Scientist: The target is a four helix bundle protein from unclassified Elusimicrobiota.

Target sequence: METIKELHIFRESENISDSIWKDVLNWDLFCRDTIGKELVNSIDSVNASIAESHSHRSRHGRMHYLYTARGLLFKTLVLVEKASRRELSLVPEVRSAVERLLPHINEYIAQAERAPD

Starting binder: DEDSSSFSDEAMDLLMELIDAVEDGDSSPAAIAEIKAKLLEALNANGFDLDDETLEEFLKAFFQ

Predicted complex (target, then binder):
């Protein structure tokens, strides 16, 4: 059985969250209190939903939280793009990491949907 | 896990256009459906393998 520490999508989302946190801390107060807060909450919710899925015994419960994580990842991507258009600084690797996480979550979801249970 | 699966500039622009159209409330269902179709085509050309149902779930979650 794979531990949560071994789950790549959990580690990816955690790393993205840490990077976003550091970048948002450099923004002015207004930006931190508006889009910064939403961005941090969104990526942290991706990470938390992945962890929640891993704790469930049933496929239904696991899939519910994986679908939730995917939706929140799309929200994170939109917020990253909004930050970019408002010229708020993010380390360039953040956007590409968010973009890479989406197909990784999709593949994990596909595998979980096909698994016997 | 390939960089070729990243969002192209076109796909990102279509995603932002879709969000704006849904928020605006003045866009017709047909206009929104056209943007969704173009977005799905662009994303799937880049290997995301998404369908309309998954995109609808994202939009619902986004506006919650």
């Amino acid at each position: 059985m794979e531990t949560i520490k071994e789950l790549h999508i959990f580690r990816e989302s955690e790393n993205i969250s840490d990077s976003i946190w550091k970048d948002v801390l450099n923004w002015d107060l207004f930006c931190r209190d508006t889009i910064g807060k939403e961005l941090v909450n969104s990526i942290d919710s991706v990470n938390a939903s992945i962890a929640e899925s891993h704790s469930h015994r049933s496929r239904h419960g696991r899939m519910h939280y994986l679908y939730t994580a995917r939706g929140l990842l799309f929200k994170t991507l939109v917020l990253v793009e909004k930050a970019s258009r408002r010229e708020l600084s993010l380390v360039p690797e953040v956007r590409s990491a968010v973009e890479r996480l989406l197909p990784h979550i999709n593949e994990y979801i596909a595998q979980a949907e096909r698994a016997p249970d | 896990d390939e960089d070729s699966s990243s969002f192209s500039d076109e796909a990102m622009d279509l995603l932002m256009e879709l969000i704006d159209a849904v928020e605006d409330g003045d866009s017709s269902p047909a206009a929104i459906a056209e943007i969704k179709a173009k977005l799905l085509e662009a994303l799937n050309a880049n290997g995301f393998d998404l369908d309309d149902e998954t995109l609808e779930e994202f939009l619902k979650a986004f506006f919650q």

Colleague: Every structure here, and every gain, loss or tie, is computed rather than measured.

Scientist: Is E57W bad news for the binder?

Colleague: Yes, predicted binding weakens. Binder E57, in helix 3, has no steady target contact, and with tryptophan there is no reliable pose, so the contacts don't explain the loss. The starting design remains our template.

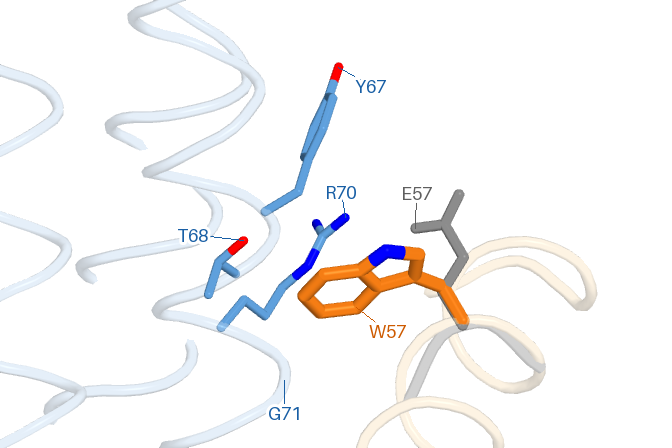
E57W overlaid on the template's pose near target Y67 and R70, with the old side chain gray, the new one orange and target residues blue. Only one of the repeated predictions is pictured each time, with dashes for its possible hydrogen bonds; a bond that most other predictions lack is treated as absent in the text.

Scientist: Suppose we introduce F7Y/M16F/F62L. What happens?

Colleague: Binding is expected to weaken, so the template stays. The binder's loop residue F7 rests against target F74, L77 and L102, its M16 in helix 1 against V78, E81, K82 and R85, and its F62 in helix 3 against K75 and V78. The variant's placement is uncertain, and any of the three changes could be responsible.

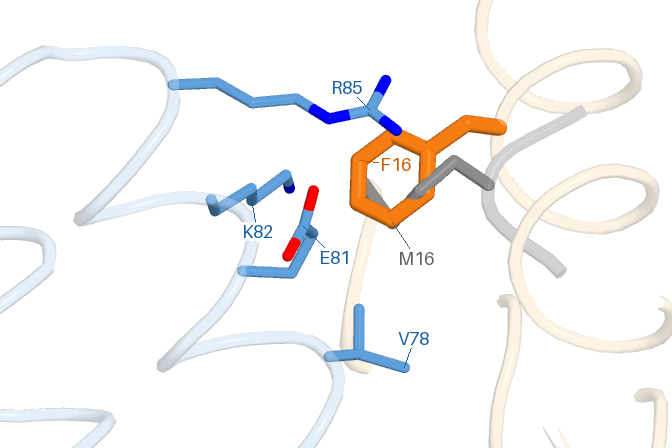
M16F beside target V78, E81, K82 and R85.

Scientist: Could F58I boost predicted affinity?

Colleague: Yes, it likely does, and it becomes the template. In helix 3, phenylalanine lies against target F74 and K75, while isoleucine meets R70 and F74. Binder F62 also gains contact with target F74 as binder L50 loses it. Perhaps the smaller side chain lets the helix settle differently.

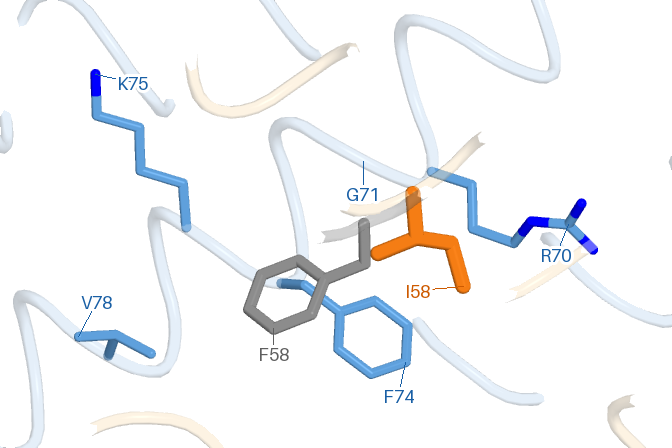
F58I with target R70, F74 and K75.

Scientist: Does F7M/M12V/E57R spell trouble?

Colleague: Yes, predicted binding falls sharply, with no dependable pose, and we keep the template. There, binder F7 contacts target F74 and L77, M12 in helix 1 contacts target L77, V78 and E81, and E57 now rests on target Y67 and forms a salt bridge with R70. Arginine might repel R70, and the other changes might loosen the packing, but their effects aren't separated.

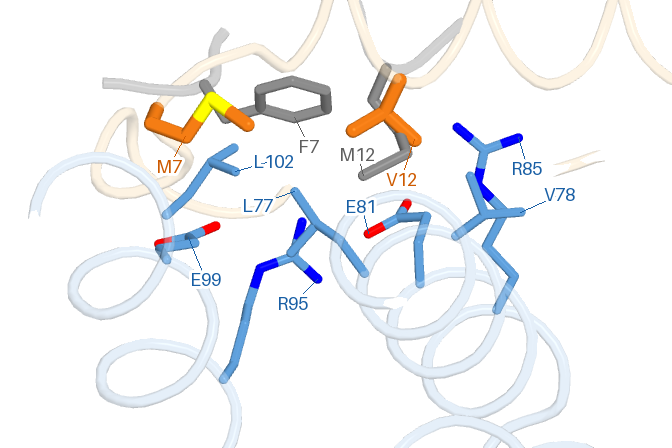
F7M and M12V overlaid on the template's pose near target L77, V78, E81 and L102.

Scientist: What would Q64K do to modelled binding?

Colleague: Probably very little, so it isn't kept. The binder's terminal glutamine only grazes target T68, and lysine finds no lasting partner. Binder I58 picks up target G71, without evident benefit.

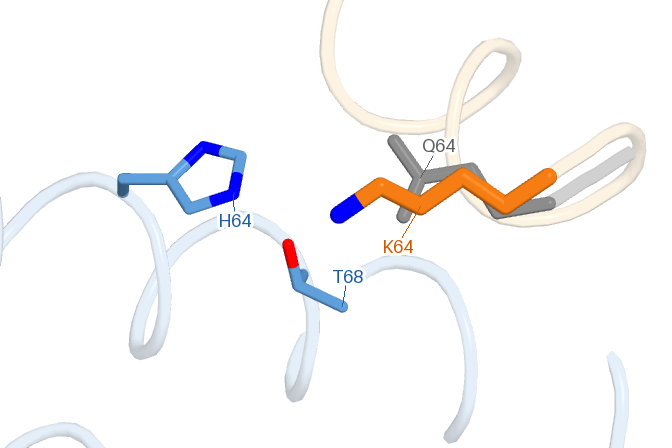
Q64K near target H64 and T68.

Scientist: Is M16I expected to strengthen binding?

Colleague: Yes, that is the prediction, and it joins the template. Methionine packs against target V78, E81, K82 and R85, whereas the shorter, branched isoleucine only brushes V78, E81 and R85. The lighter contact doesn't explain the gain.

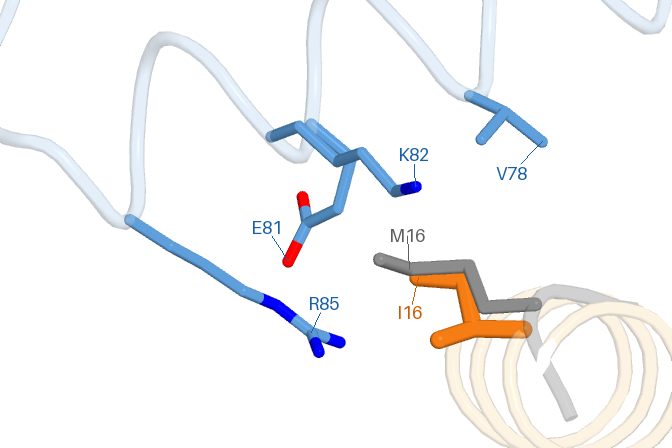
M16I beside target V78, E81, K82 and R85.

Scientist: May I ask whether E41K/I58D/A61G is bad news?

Colleague: No, it's very good news: predicted binding improves greatly, and all three carry forward. Binder D58 keeps isoleucine's contacts with target R70 and F74 and adds a salt bridge to R70. In helix 3, A61 sits against target G71 and L72, while glycine just skims those and T68. Position 41, in helix 2, has no steady target contact either way.

Elsewhere, binder S5 gains a hydrogen bond to target N106, binder F48 packs against that same residue, and binder L15 reaches target F74. The charge pairing is a plausible contributor, though this step isolates no single change.

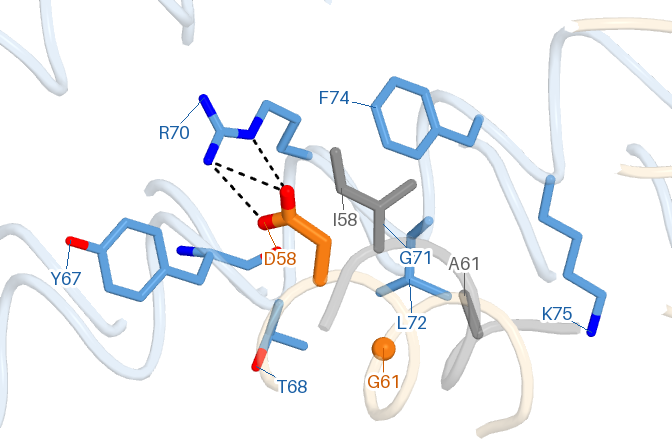
I58D and A61G with target T68, R70, G71, L72 and F74.

Scientist: Suppose L50Y goes in. How does binding respond?

Colleague: It is predicted to weaken a great deal, so leucine stays. This binder loop residue only grazes target R70, while tyrosine hydrogen-bonds to it and packs against both R70 and F74. However, binder F48 loses target F74, and binder T54 loses target Y67. The ring may win its contacts by displacing its neighbours.

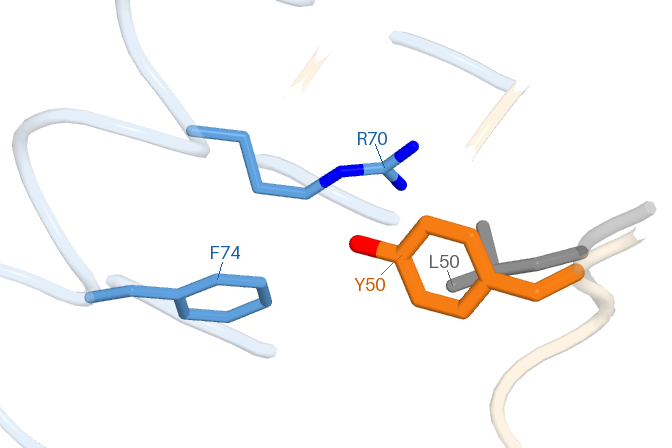
L50Y beside target R70 and F74.

Scientist: Could E2P/D3G/E57Y raise the computed affinity?

Colleague: Yes, it likely does, and this becomes the template. In the binder's opening loop, neither E2 nor D3 has a steady partner. Now P2 lies against target N106 and A110, and G3 lightly touches target P103 and E107. Binder Y57 contacts target Y67, as the glutamate does. Proline's packing, less negative charge near target E107, or the pairing of aromatic rings could each help.

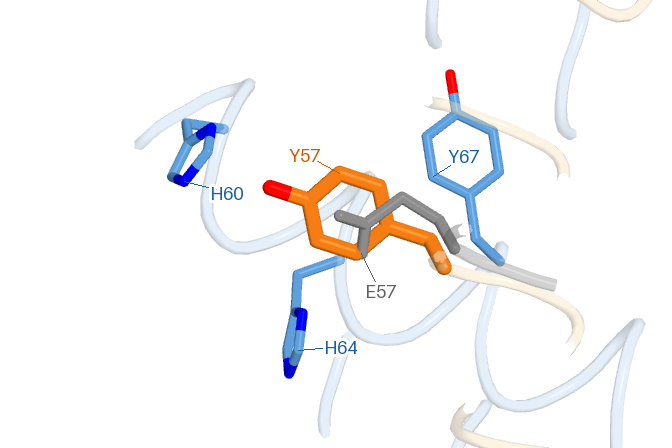
E57Y near target H60, H64 and Y67.

Scientist: Is M12L/K36E/L50P bad for binding?

Colleague: Yes, the predicted loss is large, and the template stands. Binder M12 normally nestles against target L77, V78 and E81, K36 in helix 2 has no steady target contact, and L50 brushes target R70. The variant cannot be placed reliably. Branching at 12 or proline's backbone constraint might hurt, but the charge reversal can't be excluded.

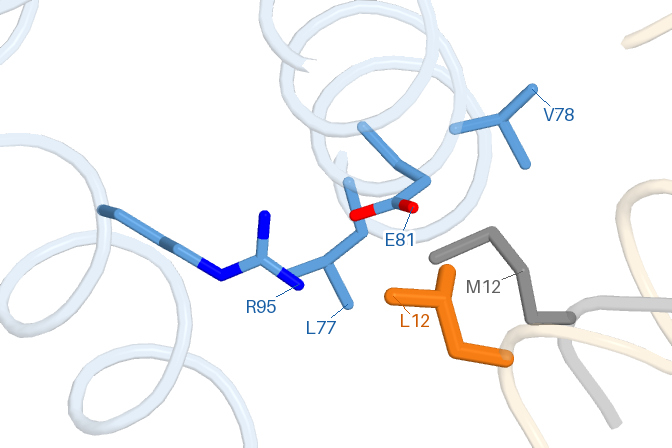
M12L with target L77, V78 and E81.

Scientist: What happens if we introduce D58F?

Colleague: Binding is expected to drop steeply, so aspartate stays. Restoring the original phenylalanine removes the charge that pairs with target R70, and no clear pose emerges. Together with isoleucine's earlier advantage, this suggests that the spot beside target R70 and F74 suits a smaller side chain, perhaps especially an acidic one.

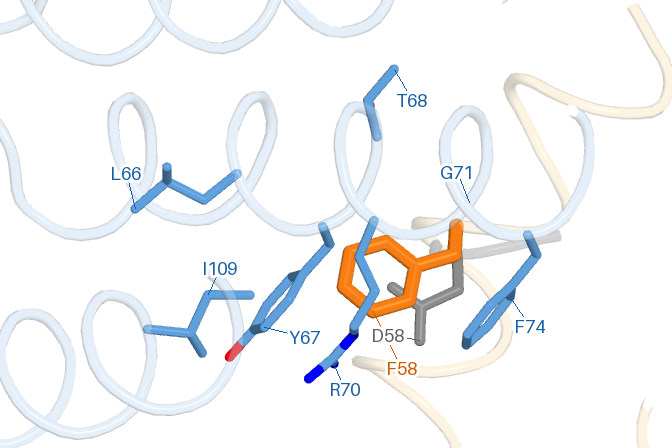
D58F overlaid on the template's pose near target Y67, R70, G71 and F74.

Scientist: Could S5A tighten binding?

Colleague: No, it is predicted to stay level, and we keep serine. In the binder's opening loop, alanine trades the hydrogen bond to target N106 for packing against it. Binder P2 gains a backbone hydrogen bond to N106, which may compensate, while binder D58 loses its packing against target R70.

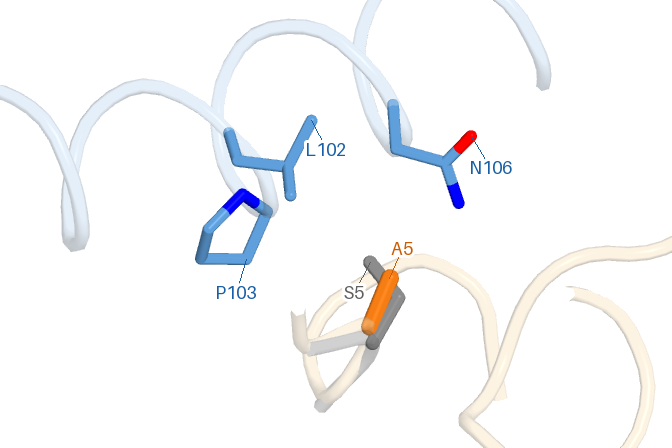
S5A beside target L102, P103 and N106.

Scientist: Would G61Y be bad news?

Colleague: Yes, modelled binding is far weaker, so glycine stays. It skims target T68, G71 and L72, whereas tyrosine presses against T68 and L72. Binder I16 and I19 gain packing against target V78, and binder Y57 hydrogen-bonds to target H64. Yet binder D58 and F62 lose packing against target R70 and G71, respectively. The bulky ring may keep helix 3 from seating closely.

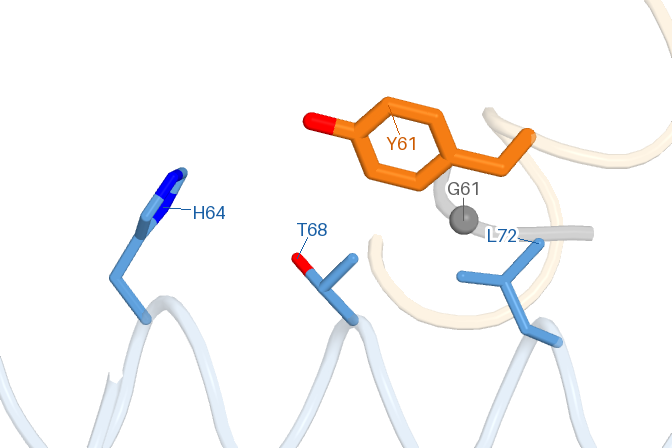
G61Y near target H64, T68 and L72.

Scientist: Suppose we try L50E. What follows?

Colleague: Predicted binding is much weaker, and the template is unchanged. Binder L50 lightly touches target R70, so glutamate might seem to offer a salt bridge, but no trustworthy pose results. Since tyrosine also does badly, leucine's size and nonpolar character may support the binder's loop.

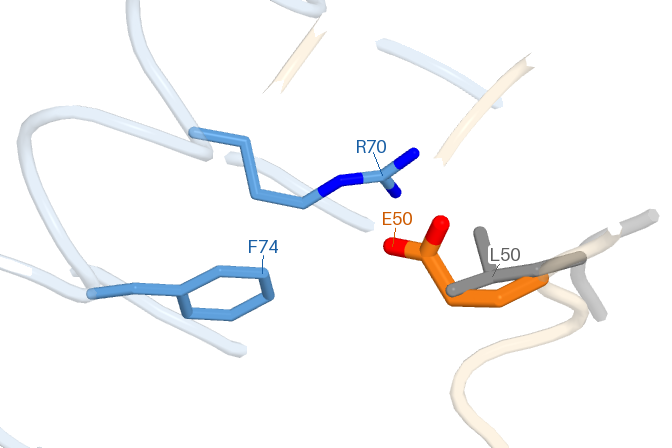
L50E overlaid on the template's pose beside target R70 and F74.

Scientist: Could S6L/F7W/L50M improve affinity?

Colleague: No, affinity is expected to fall severely, and none is kept. In the template's loops, S6 grazes target L102, F7 fits against target F74, L77 and L102, and L50 brushes target R70. Tryptophan may be too large for that hydrophobic patch, but with three changes and an unresolved pose, that is conjecture.

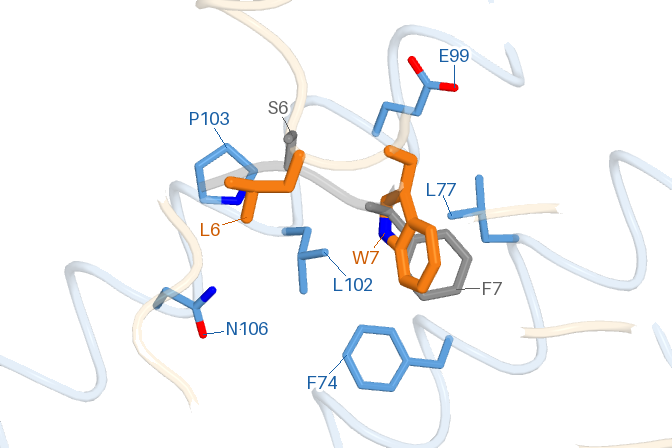
F7W and S6L with target F74, L77 and L102.

Scientist: Is S5H/F7Y/F62N bad news for binding?

Colleague: Yes, it is predicted to be far worse, with no reliable pose, so the template holds. Binder S5 hydrogen-bonds to target N106, F7 covers the hydrophobic patch, and F62 lies across target G71, F74, K75 and V78. More polar side chains at 7 and 62 could be costly to bury, although histidine may contribute too.

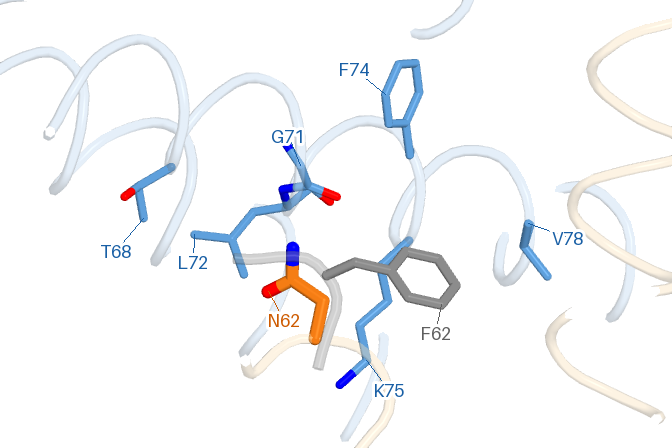
F62N near target G71, F74, K75 and V78.

Scientist: Which design comes out best overall?

Colleague: The one carrying E2P/D3G/M16I/E41K/E57Y/F58D/A61G. It is predicted to bind far better than the start, with a confidently modelled interface.

Final binder: DPGSSSFSDEAMDLLIELIDAVEDGDSSPAAIAEIKAKLLKALNANGFDLDDETLEYDLKGFFQ

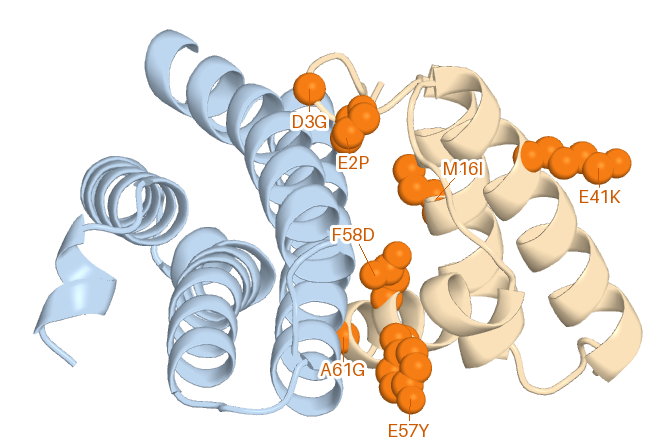
The final complex, with the target pale blue, the binder pale orange and side chains that differ from the start as orange spheres.

Scientist: So what does this target want from a binder?

Colleague: The predictions favor hydrophobic cover over target F74, L77, V78 and L102, supplied by binder F7, M12, L15, L43, F48 and F62. Around that core, acidic binder residues D58 and D13 pair with target R70 and R85, binder T54 and Y57 meet target Y67, and binder P2 rests against target N106 and A110.

They also favor isoleucine over methionine at binder position 16, leucine at 50 and very little bulk at 61, while tolerating alanine at 5 and lysine at 64. They argue against tryptophan at 57, phenylalanine at 58, tyrosine at 61, and tyrosine or glutamate at 50. Replacing binder F7, M12 or F62 looks risky, though that evidence comes only from combined changes. At 50 and 61, the predictions favor preserving the surrounding fit over adding contacts with a larger side chain.